User: The target is a eukaryotic ACB domain-containing protein.

Target sequence: MAQNFELAAEEVKSFVDKLNDQTKLQIYGLYKQATVGDVNIGKPGILDQKGRAKWDAWNANKGKSTEQAKTEYVQVVKANAPADIAKNL

Starting minibinder: QEESEEEKKAKVMKKLSKLVKELSKLKGKSEAELFAKFGEFSVDELAGKSEMDLFFVYMLRFA

Model: All structures and binding changes described here are computational predictions, not observations.

User: Binder Lys27 and Lys29 each form a salt bridge with target Asp17. How does p.Lys27Glu with p.Lys29His compare with the starting design?

Model: It probably underperforms by a wide margin, so the starting design remains the current lead. No reliable bound arrangement emerges. Removing two positive charges and adding a negative one near target Asp17 plausibly turns attraction into repulsion.

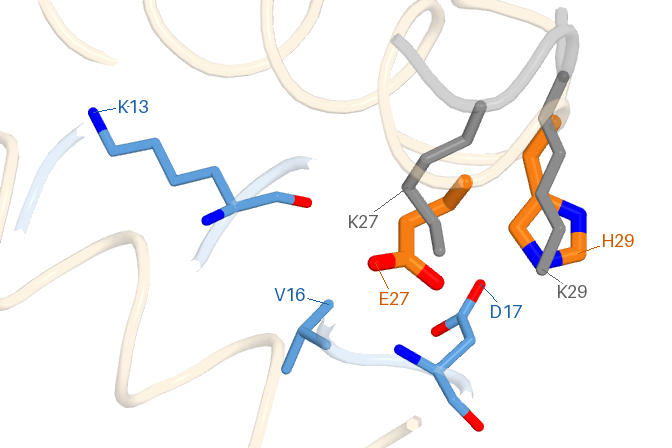
The p.Lys27Glu and p.Lys29His swaps are overlaid on the earlier pose, with old side chains gray, new ones orange, and target Lys13, Val16 and Asp17 blue. Here and below, any dashes link polar atoms that lie close in one sampled model; the text goes by what most predictions agree on, which may be fewer bonds.

User: In binder helix 1, Glu22 packs and pairs with target Lys13 but lies near the like-charged Glu10, while binder Leu26 rests on target Lys13 and Ser14. Rank p.Glu22Asp with p.Leu26Ser against the current lead.

Model: They look equivalent in predicted binding, and the swaps are not kept. Binder Asp22 retains both charge interactions, and Ser26 touches only target Ser14. Binder Lys27 loses its salt bridge, but binder Leu19 and Tyr58 reach target Lys13 and Asp17 respectively, perhaps compensating.

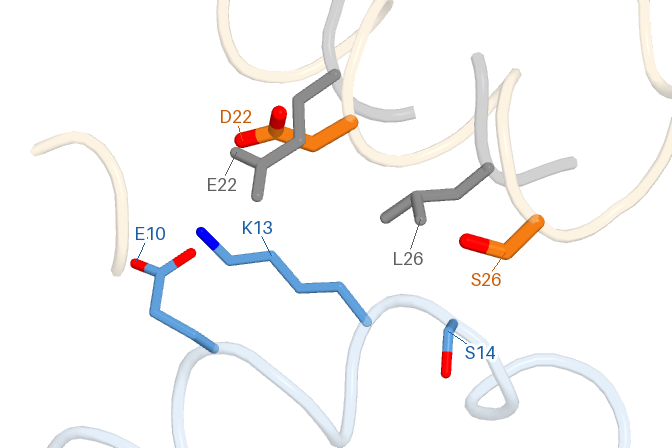
The p.Glu22Asp and p.Leu26Ser swaps appear beside target Glu10, Lys13 and Ser14.

User: Binder Phe55, in helix 3, lies against target Val12, Lys13 and Val16. Does p.Phe55Gln, with p.Lys27Asn at the bridge to target Asp17, give a stronger binder?

Model: No, it is predicted to be much weaker, and its placement is uncertain. Polar glutamine probably suits the two valines poorly, though either swap could contribute.

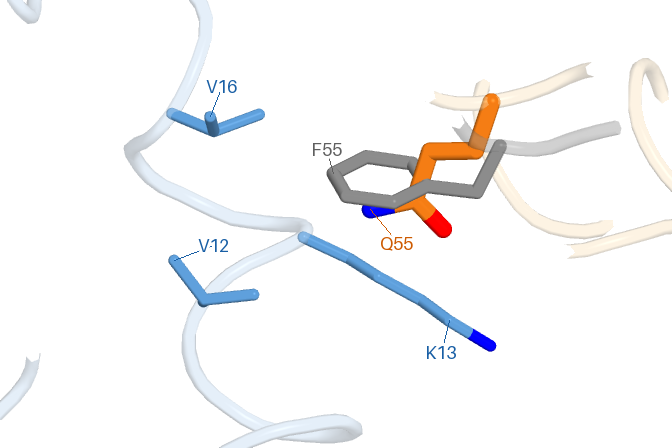
The p.Phe55Gln swap is shown with target Val12, Lys13 and Val16.

User: In helix 3, binder Met52 touches target Ala9 and Tyr31, and binder Leu60 sits among target Lys24, Leu25, Tyr28 and Lys54. Should p.Met52Tyr with p.Leu60Val be avoided?

Model: Yes, computed binding drops sharply, leaving no dependable complex. Valine is shorter than leucine and less suited to a helix, while tyrosine may crowd its neighbours, but their effects cannot be separated.

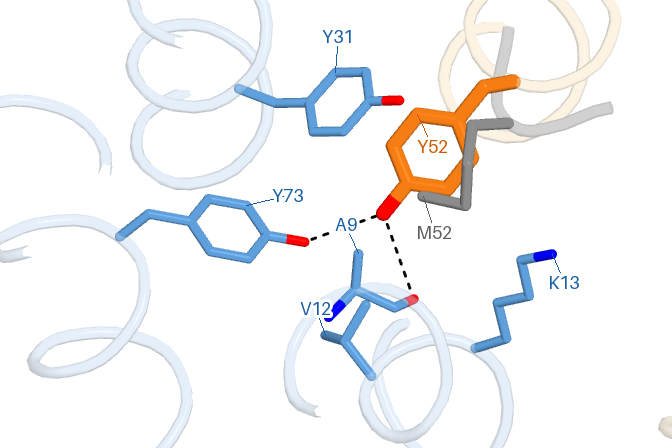
The p.Met52Tyr swap is drawn among target Ala9, Val12, Lys13, Tyr31 and Tyr73.

User: Binder Lys27 pairs with target Asp17, and binder Asp53, in helix 3, with target Lys32. Evaluate p.Lys27Glu with p.Asp53Ala.

Model: This mutant is expected to fall far below the current lead. Its contacts cannot be assigned, but neither original salt bridge is chemically possible, and the glutamate may repel target Asp17.

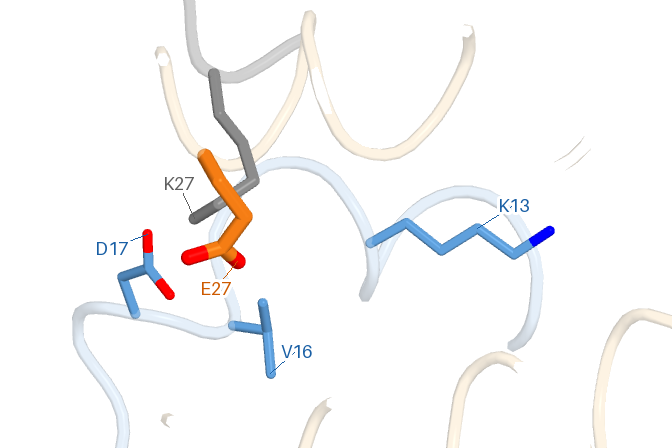
The p.Lys27Glu swap is laid onto the earlier pose near target Lys13, Val16 and Asp17.

User: Binder Met59, in helix 3, contacts target Val16 and Lys24. Which binds more strongly, the current lead or a mutant combining p.Met59Phe with p.Lys27Tyr at the bridge to target Asp17?

Model: The current lead, by a large predicted margin. The mutant finds no convincing position on the target. Rigid rings may fit badly where flexible chains sit, although either one could be responsible.

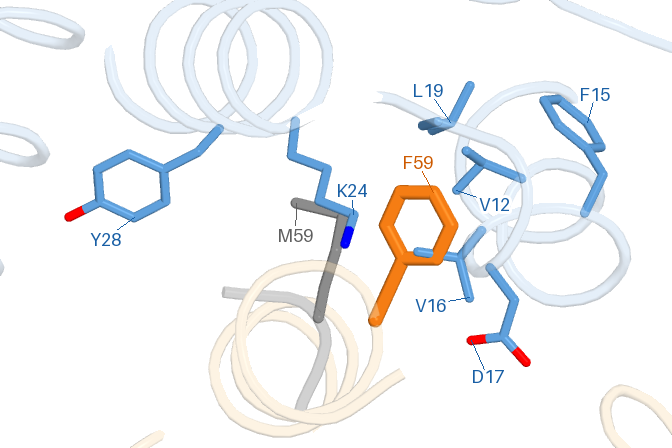
The p.Met59Phe swap is superimposed on the earlier pose, with target residues including Val16, Leu19, Lys24 and Tyr28.

User: Binder Lys9, in helix 1, has no steady target contact, unlike Lys27 with its bridge to target Asp17. Is p.Lys9Arg with p.Lys27Thr stronger?

Model: No, modelled binding is far weaker, with no trustworthy arrangement. Threonine is the likelier cause, since it removes an interface charge while offering little nonpolar surface in return, but it is not tried alone.

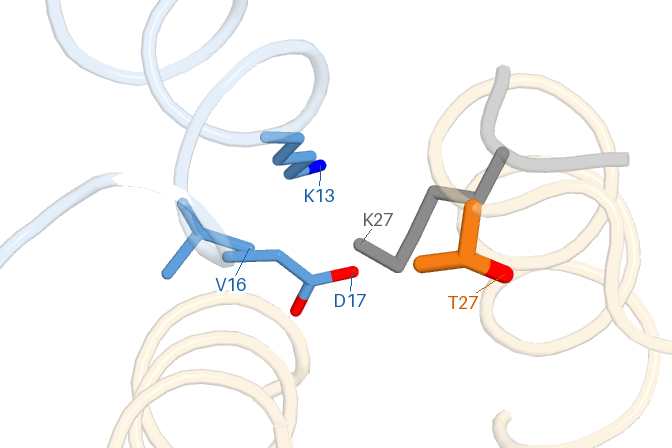
The p.Lys27Thr swap is placed on the earlier pose beside target Lys13, Val16 and Asp17.

User: Binder Glu22 pairs with target Lys13 near Glu10, binder Leu26 touches target Lys13 and Ser14, and binder Leu60 meets target Lys24, Leu25, Tyr28 and Lys54. Should the combination of p.Glu22Asn, p.Leu26Lys and p.Leu60Phe be avoided?

Model: No, it boosts predicted binding and becomes the current lead. Binder Asn22 hydrogen-bonds to target Glu10, while binder Lys26 and Phe60 keep their predecessors' partners. Binder Leu23 gains contact with target Lys13, and binder Ala63 with target Asp17. Relief of charge repulsion and fuller packing by the larger ring may both help.

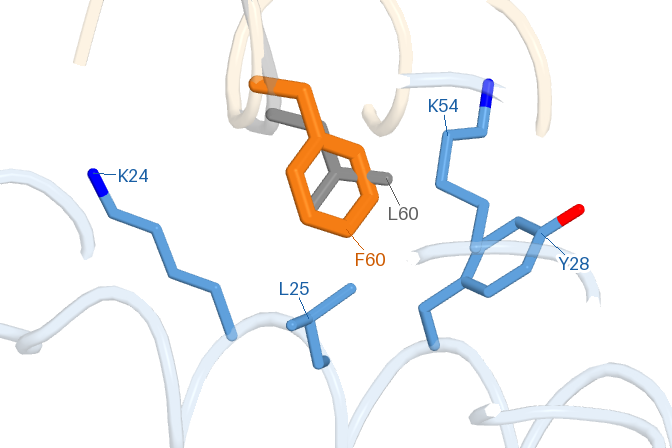
The p.Leu60Phe swap is shown among target Lys24, Leu25, Tyr28 and Lys54.

User: Binder Glu33, in helix 2, makes no lasting target contact, and binder Met52 touches target Ala9 and Tyr31. Evaluate p.Glu33Ser with p.Met52Gln.

Model: It is predicted to outperform the current lead, and both swaps carry forward. Binder Ser33 stays off the target, and Gln52 touches only target Tyr31. These contacts do not explain the gain.

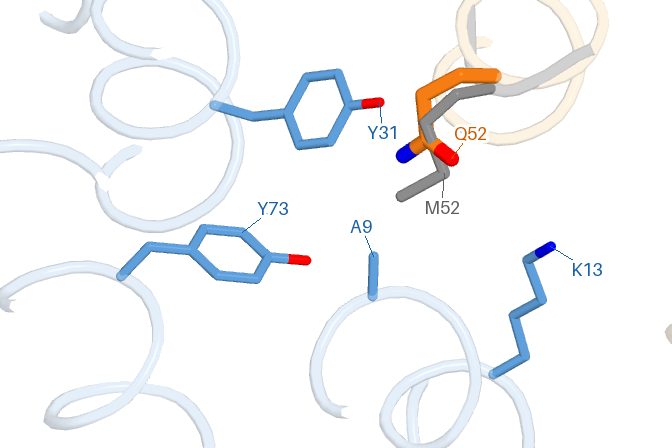
The p.Met52Gln swap appears with target Ala9, Lys13, Tyr31 and Tyr73.

User: Binder Leu19, in helix 1, has no steady partner, Asn22 bonds to target Glu10, and binder Phe60 contacts target Lys24, Leu25, Tyr28 and Lys54. Rank the mutant with p.Leu19Phe, p.Asn22Lys and p.Phe60Leu against the current lead.

Model: The current lead is computed to bind far more strongly. Binder Phe19 and Lys22 make no persistent contact, and Leu60 misses target Leu25. Binder Leu23 also leaves target Lys13, and binder Asp53 loses its bridge to target Lys32. The missing polar links and thinner packing probably add up.

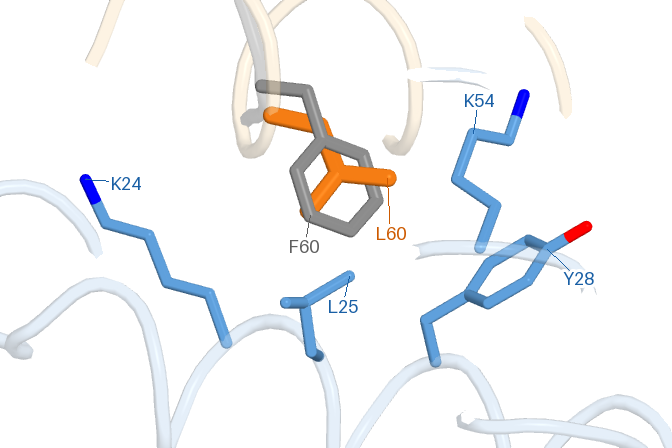
The p.Phe60Leu swap is drawn with target Lys24, Leu25, Tyr28 and Lys54.

User: Binder Lys26 now lies along target Glu10, Lys13 and Ser14 and pairs with Glu11. Binder Phe56, in helix 3, rests on target Tyr28 and Tyr31. Is p.Lys26Arg with p.Phe56His stronger?

Model: No, much weaker in the prediction. Binder Arg26 adds a salt bridge to target Glu10 and a hydrogen bond to Ser14. Binder His56 keeps target Tyr31 and bonds to Tyr73 but loses Tyr28. Elsewhere in the binder, Glu51 and Gln52 gain contacts while Asp53 and Ala63 lose some. The extra polar links apparently cannot make up for lost nonpolar packing.

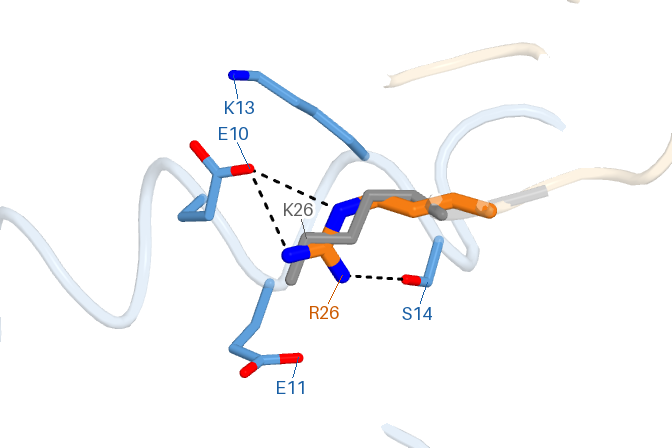
The p.Lys26Arg swap appears beside target Glu10, Glu11, Lys13 and Ser14.

User: Binder Lys27 still pairs with target Asp17, and binder Phe60 occupies the patch around target Leu25 and Tyr28. Should p.Lys27Tyr with p.Phe60Gln be avoided?

Model: Yes, expected binding falls steeply, and no clear binding mode remains. Glutamine probably covers that nonpolar patch poorly, though the tyrosine, also present in an earlier losing mutant, may share the blame.

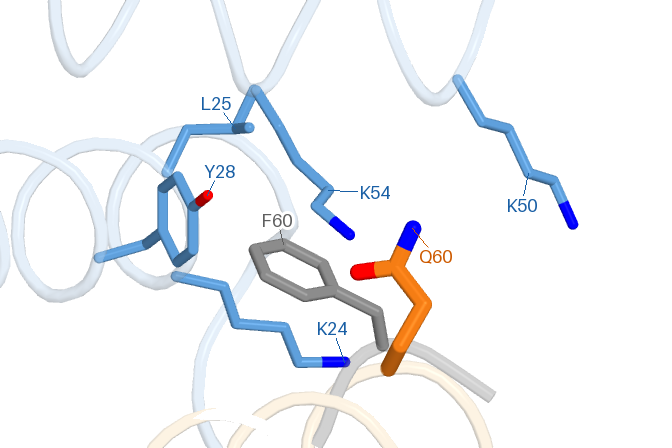
The p.Phe60Gln swap is overlaid on the earlier pose with target Lys24, Leu25, Tyr28, Lys50 and Lys54.

User: Binder Phe55 covers target Val12, Lys13 and Val16, while binder Phe60 touches target Lys24, Leu25, Tyr28 and Lys54. Evaluate p.Phe55Leu with p.Phe60Asp.

Model: It probably performs far worse than the current lead, and the modelled complex is unreliable. Aspartate might seem suited to two lysines, but their long hydrocarbon stems may be what this patch offers. The smaller leucine could also cost packing.

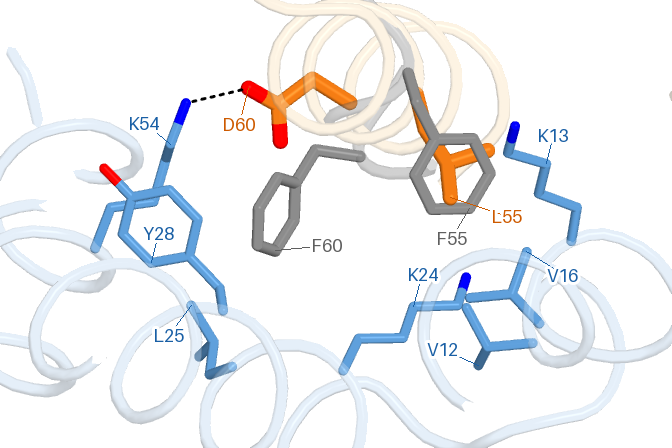
The p.Phe60Asp and p.Phe55Leu swaps are shown with target residues including Val12, Val16, Leu25 and Tyr28.

User: At those same two patches, how does p.Phe55Leu with p.Phe60Tyr rank against the current lead?

Model: The current lead is predicted to bind much more strongly, and the mutant's contacts are again unresolved. Keeping a ring at binder position 60 brings no rescue. That casts suspicion on the shared leucine, although burying tyrosine's hydroxyl could carry its own cost.

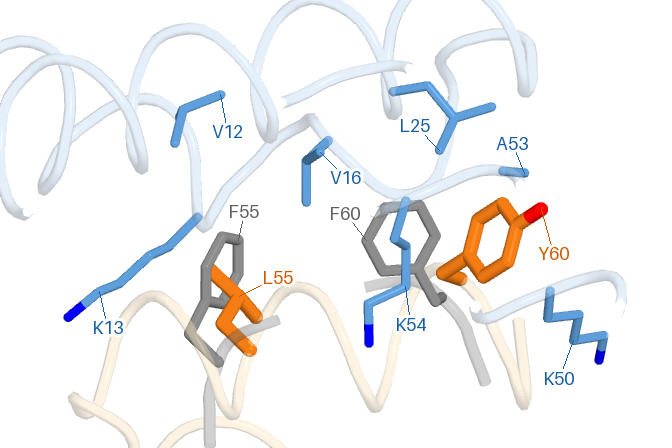
The p.Phe60Tyr and p.Phe55Leu swaps appear with target residues including Val12, Val16, Leu25 and Lys54.

User: Binder Ala10, in helix 1, has no regular target contact, and binder Gln52 leans on target Tyr31. Is p.Ala10Glu with p.Gln52Asp stronger?

Model: No, computed binding is weaker. The binder's new Glu10 finds no partner, while Asp52 keeps target Tyr31 and adds a hydrogen bond to it. Binder Met59 gains a backbone hydrogen bond with target Lys24. The contacts leave the decline unexplained.

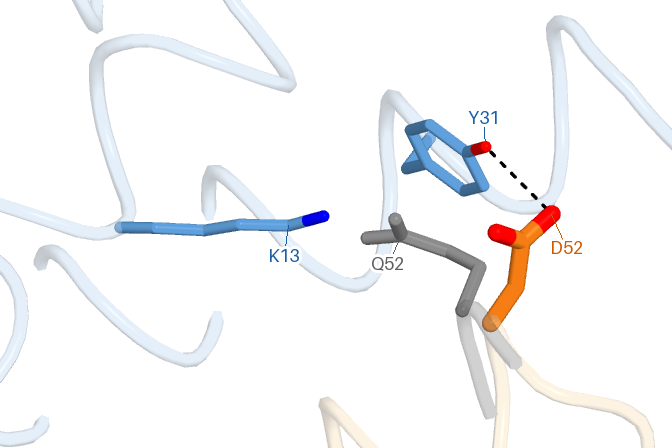
The p.Gln52Asp swap is drawn beside target Lys13 and Tyr31.

User: Binder Leu23, in helix 1, touches target Lys13, and binder Phe55 spans target Val12, Lys13 and Val16. Should p.Leu23Asp with p.Phe55Trp be avoided?

Model: Yes, predicted binding drops heavily. The binder shifts, its Asp23 makes no steady contact, and its Trp55 misses target Val12. Binder Asn22 and Lys26 lose their links to the target's Glu10 and Glu11 patch, despite gains at binder Glu51, Tyr58 and Met59. The bulkier ring, the new charge or both may unseat helix 1.

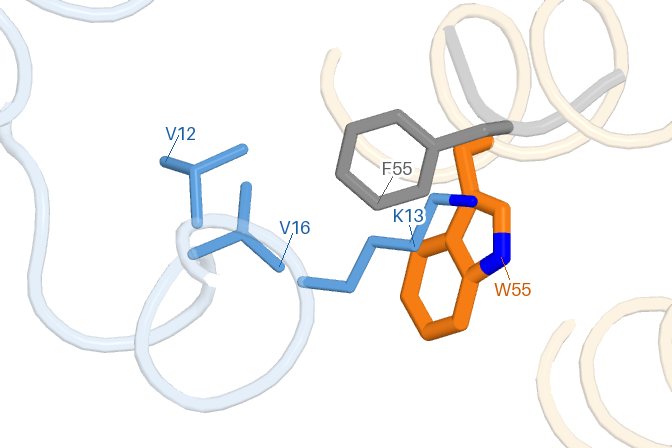
The p.Phe55Trp swap is shown against target Val12, Lys13 and Val16.

User: Binder Lys27 bridges to target Asp17, while binder Arg61, in helix 3, has no stable partner. Evaluate p.Lys27Leu with p.Arg61Tyr.

Model: It is expected to outperform the current lead, and takes its place. Binder Leu27 nestles against target Ser14, Val16 and Asp17, and binder Tyr61 against target Lys50. Binder Met59 and Phe60 gain backbone hydrogen bonds with target Lys24 and Lys50 respectively, and binder Lys26 switches its salt bridge from target Glu11 to Glu10. Added packing seems to outweigh the lost bridge to target Asp17, though neither swap can be credited alone.

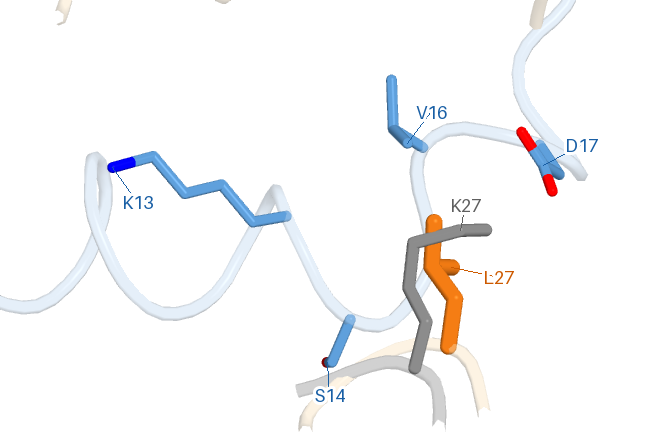
The p.Lys27Leu swap appears with target Lys13, Ser14, Val16 and Asp17.

User: Binder Leu23 touches target Lys13, binder Leu27 covers target Ser14, Val16 and Asp17, and binder Tyr58, in helix 3, contacts target Val16 and hydrogen-bonds to Asp17. Rank the mutant with p.Leu23Pro, p.Leu27Phe and p.Tyr58Arg against the current lead.

Model: The current lead has far stronger modelled binding, and the mutant cannot be placed with confidence. Proline probably disrupts helix 1, and the other swaps may disturb packing around target Val16.

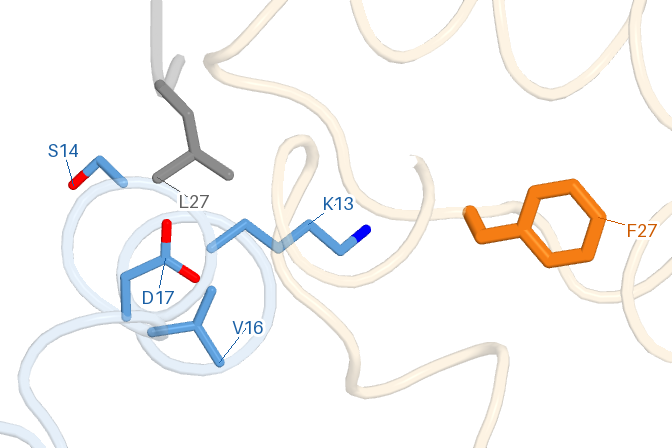
The p.Leu27Phe swap is laid onto the earlier pose near target Lys13, Ser14, Val16 and Asp17.

User: Which design is best overall?

Model: The one carrying p.Glu22Asn, p.Leu26Lys, p.Lys27Leu, p.Glu33Ser, p.Met52Gln, p.Leu60Phe and p.Arg61Tyr. It is predicted to bind far better than the starting design, with a confidently modelled interface.

Its sequence: QEESEEEKKAKVMKKLSKLVKNLSKKLGKSEASLFAKFGEFSVDELAGKSEQDLFFVYMFYFA

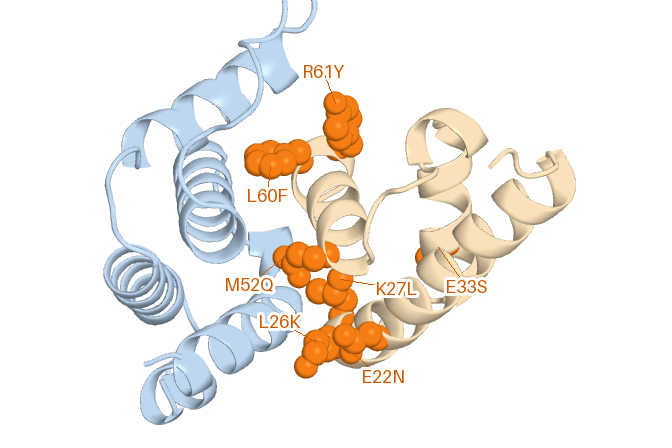
The whole complex shows the target in pale blue and the binder in pale orange, with side chains that differ from the start as orange spheres.

User: What does this target want from a binder?

Model: The predictions favor a nonpolar face on binder helix 3: Phe55 on target Val12 and Val16, Phe56 on target Tyr28 and Tyr31, flexible Met59 on target Val16, Lys24 and Ile27, and Phe60 on the patch around target Leu25. Binder Tyr58 and Tyr61 extend that face, while the binder's Leu23 and Leu27 add packing from helix 1.

Around it, they favor matching polar groups: neutral Asn22 and positive Lys26 on the binder toward target Glu10, binder Lys29 toward target Asp17, and uncharged binder Gln52 beside target Tyr31.

They disfavor mutants with acidic residues at binder positions 23, 27 or 60, polar replacements for the three interface phenylalanines, a smaller or larger side chain at 55, rings at 27 or 59, or proline within helix 1. Every mutant combines swaps, so these preferences are inferences, but well-fitted nonpolar packing appears to count for more than extra polar contacts.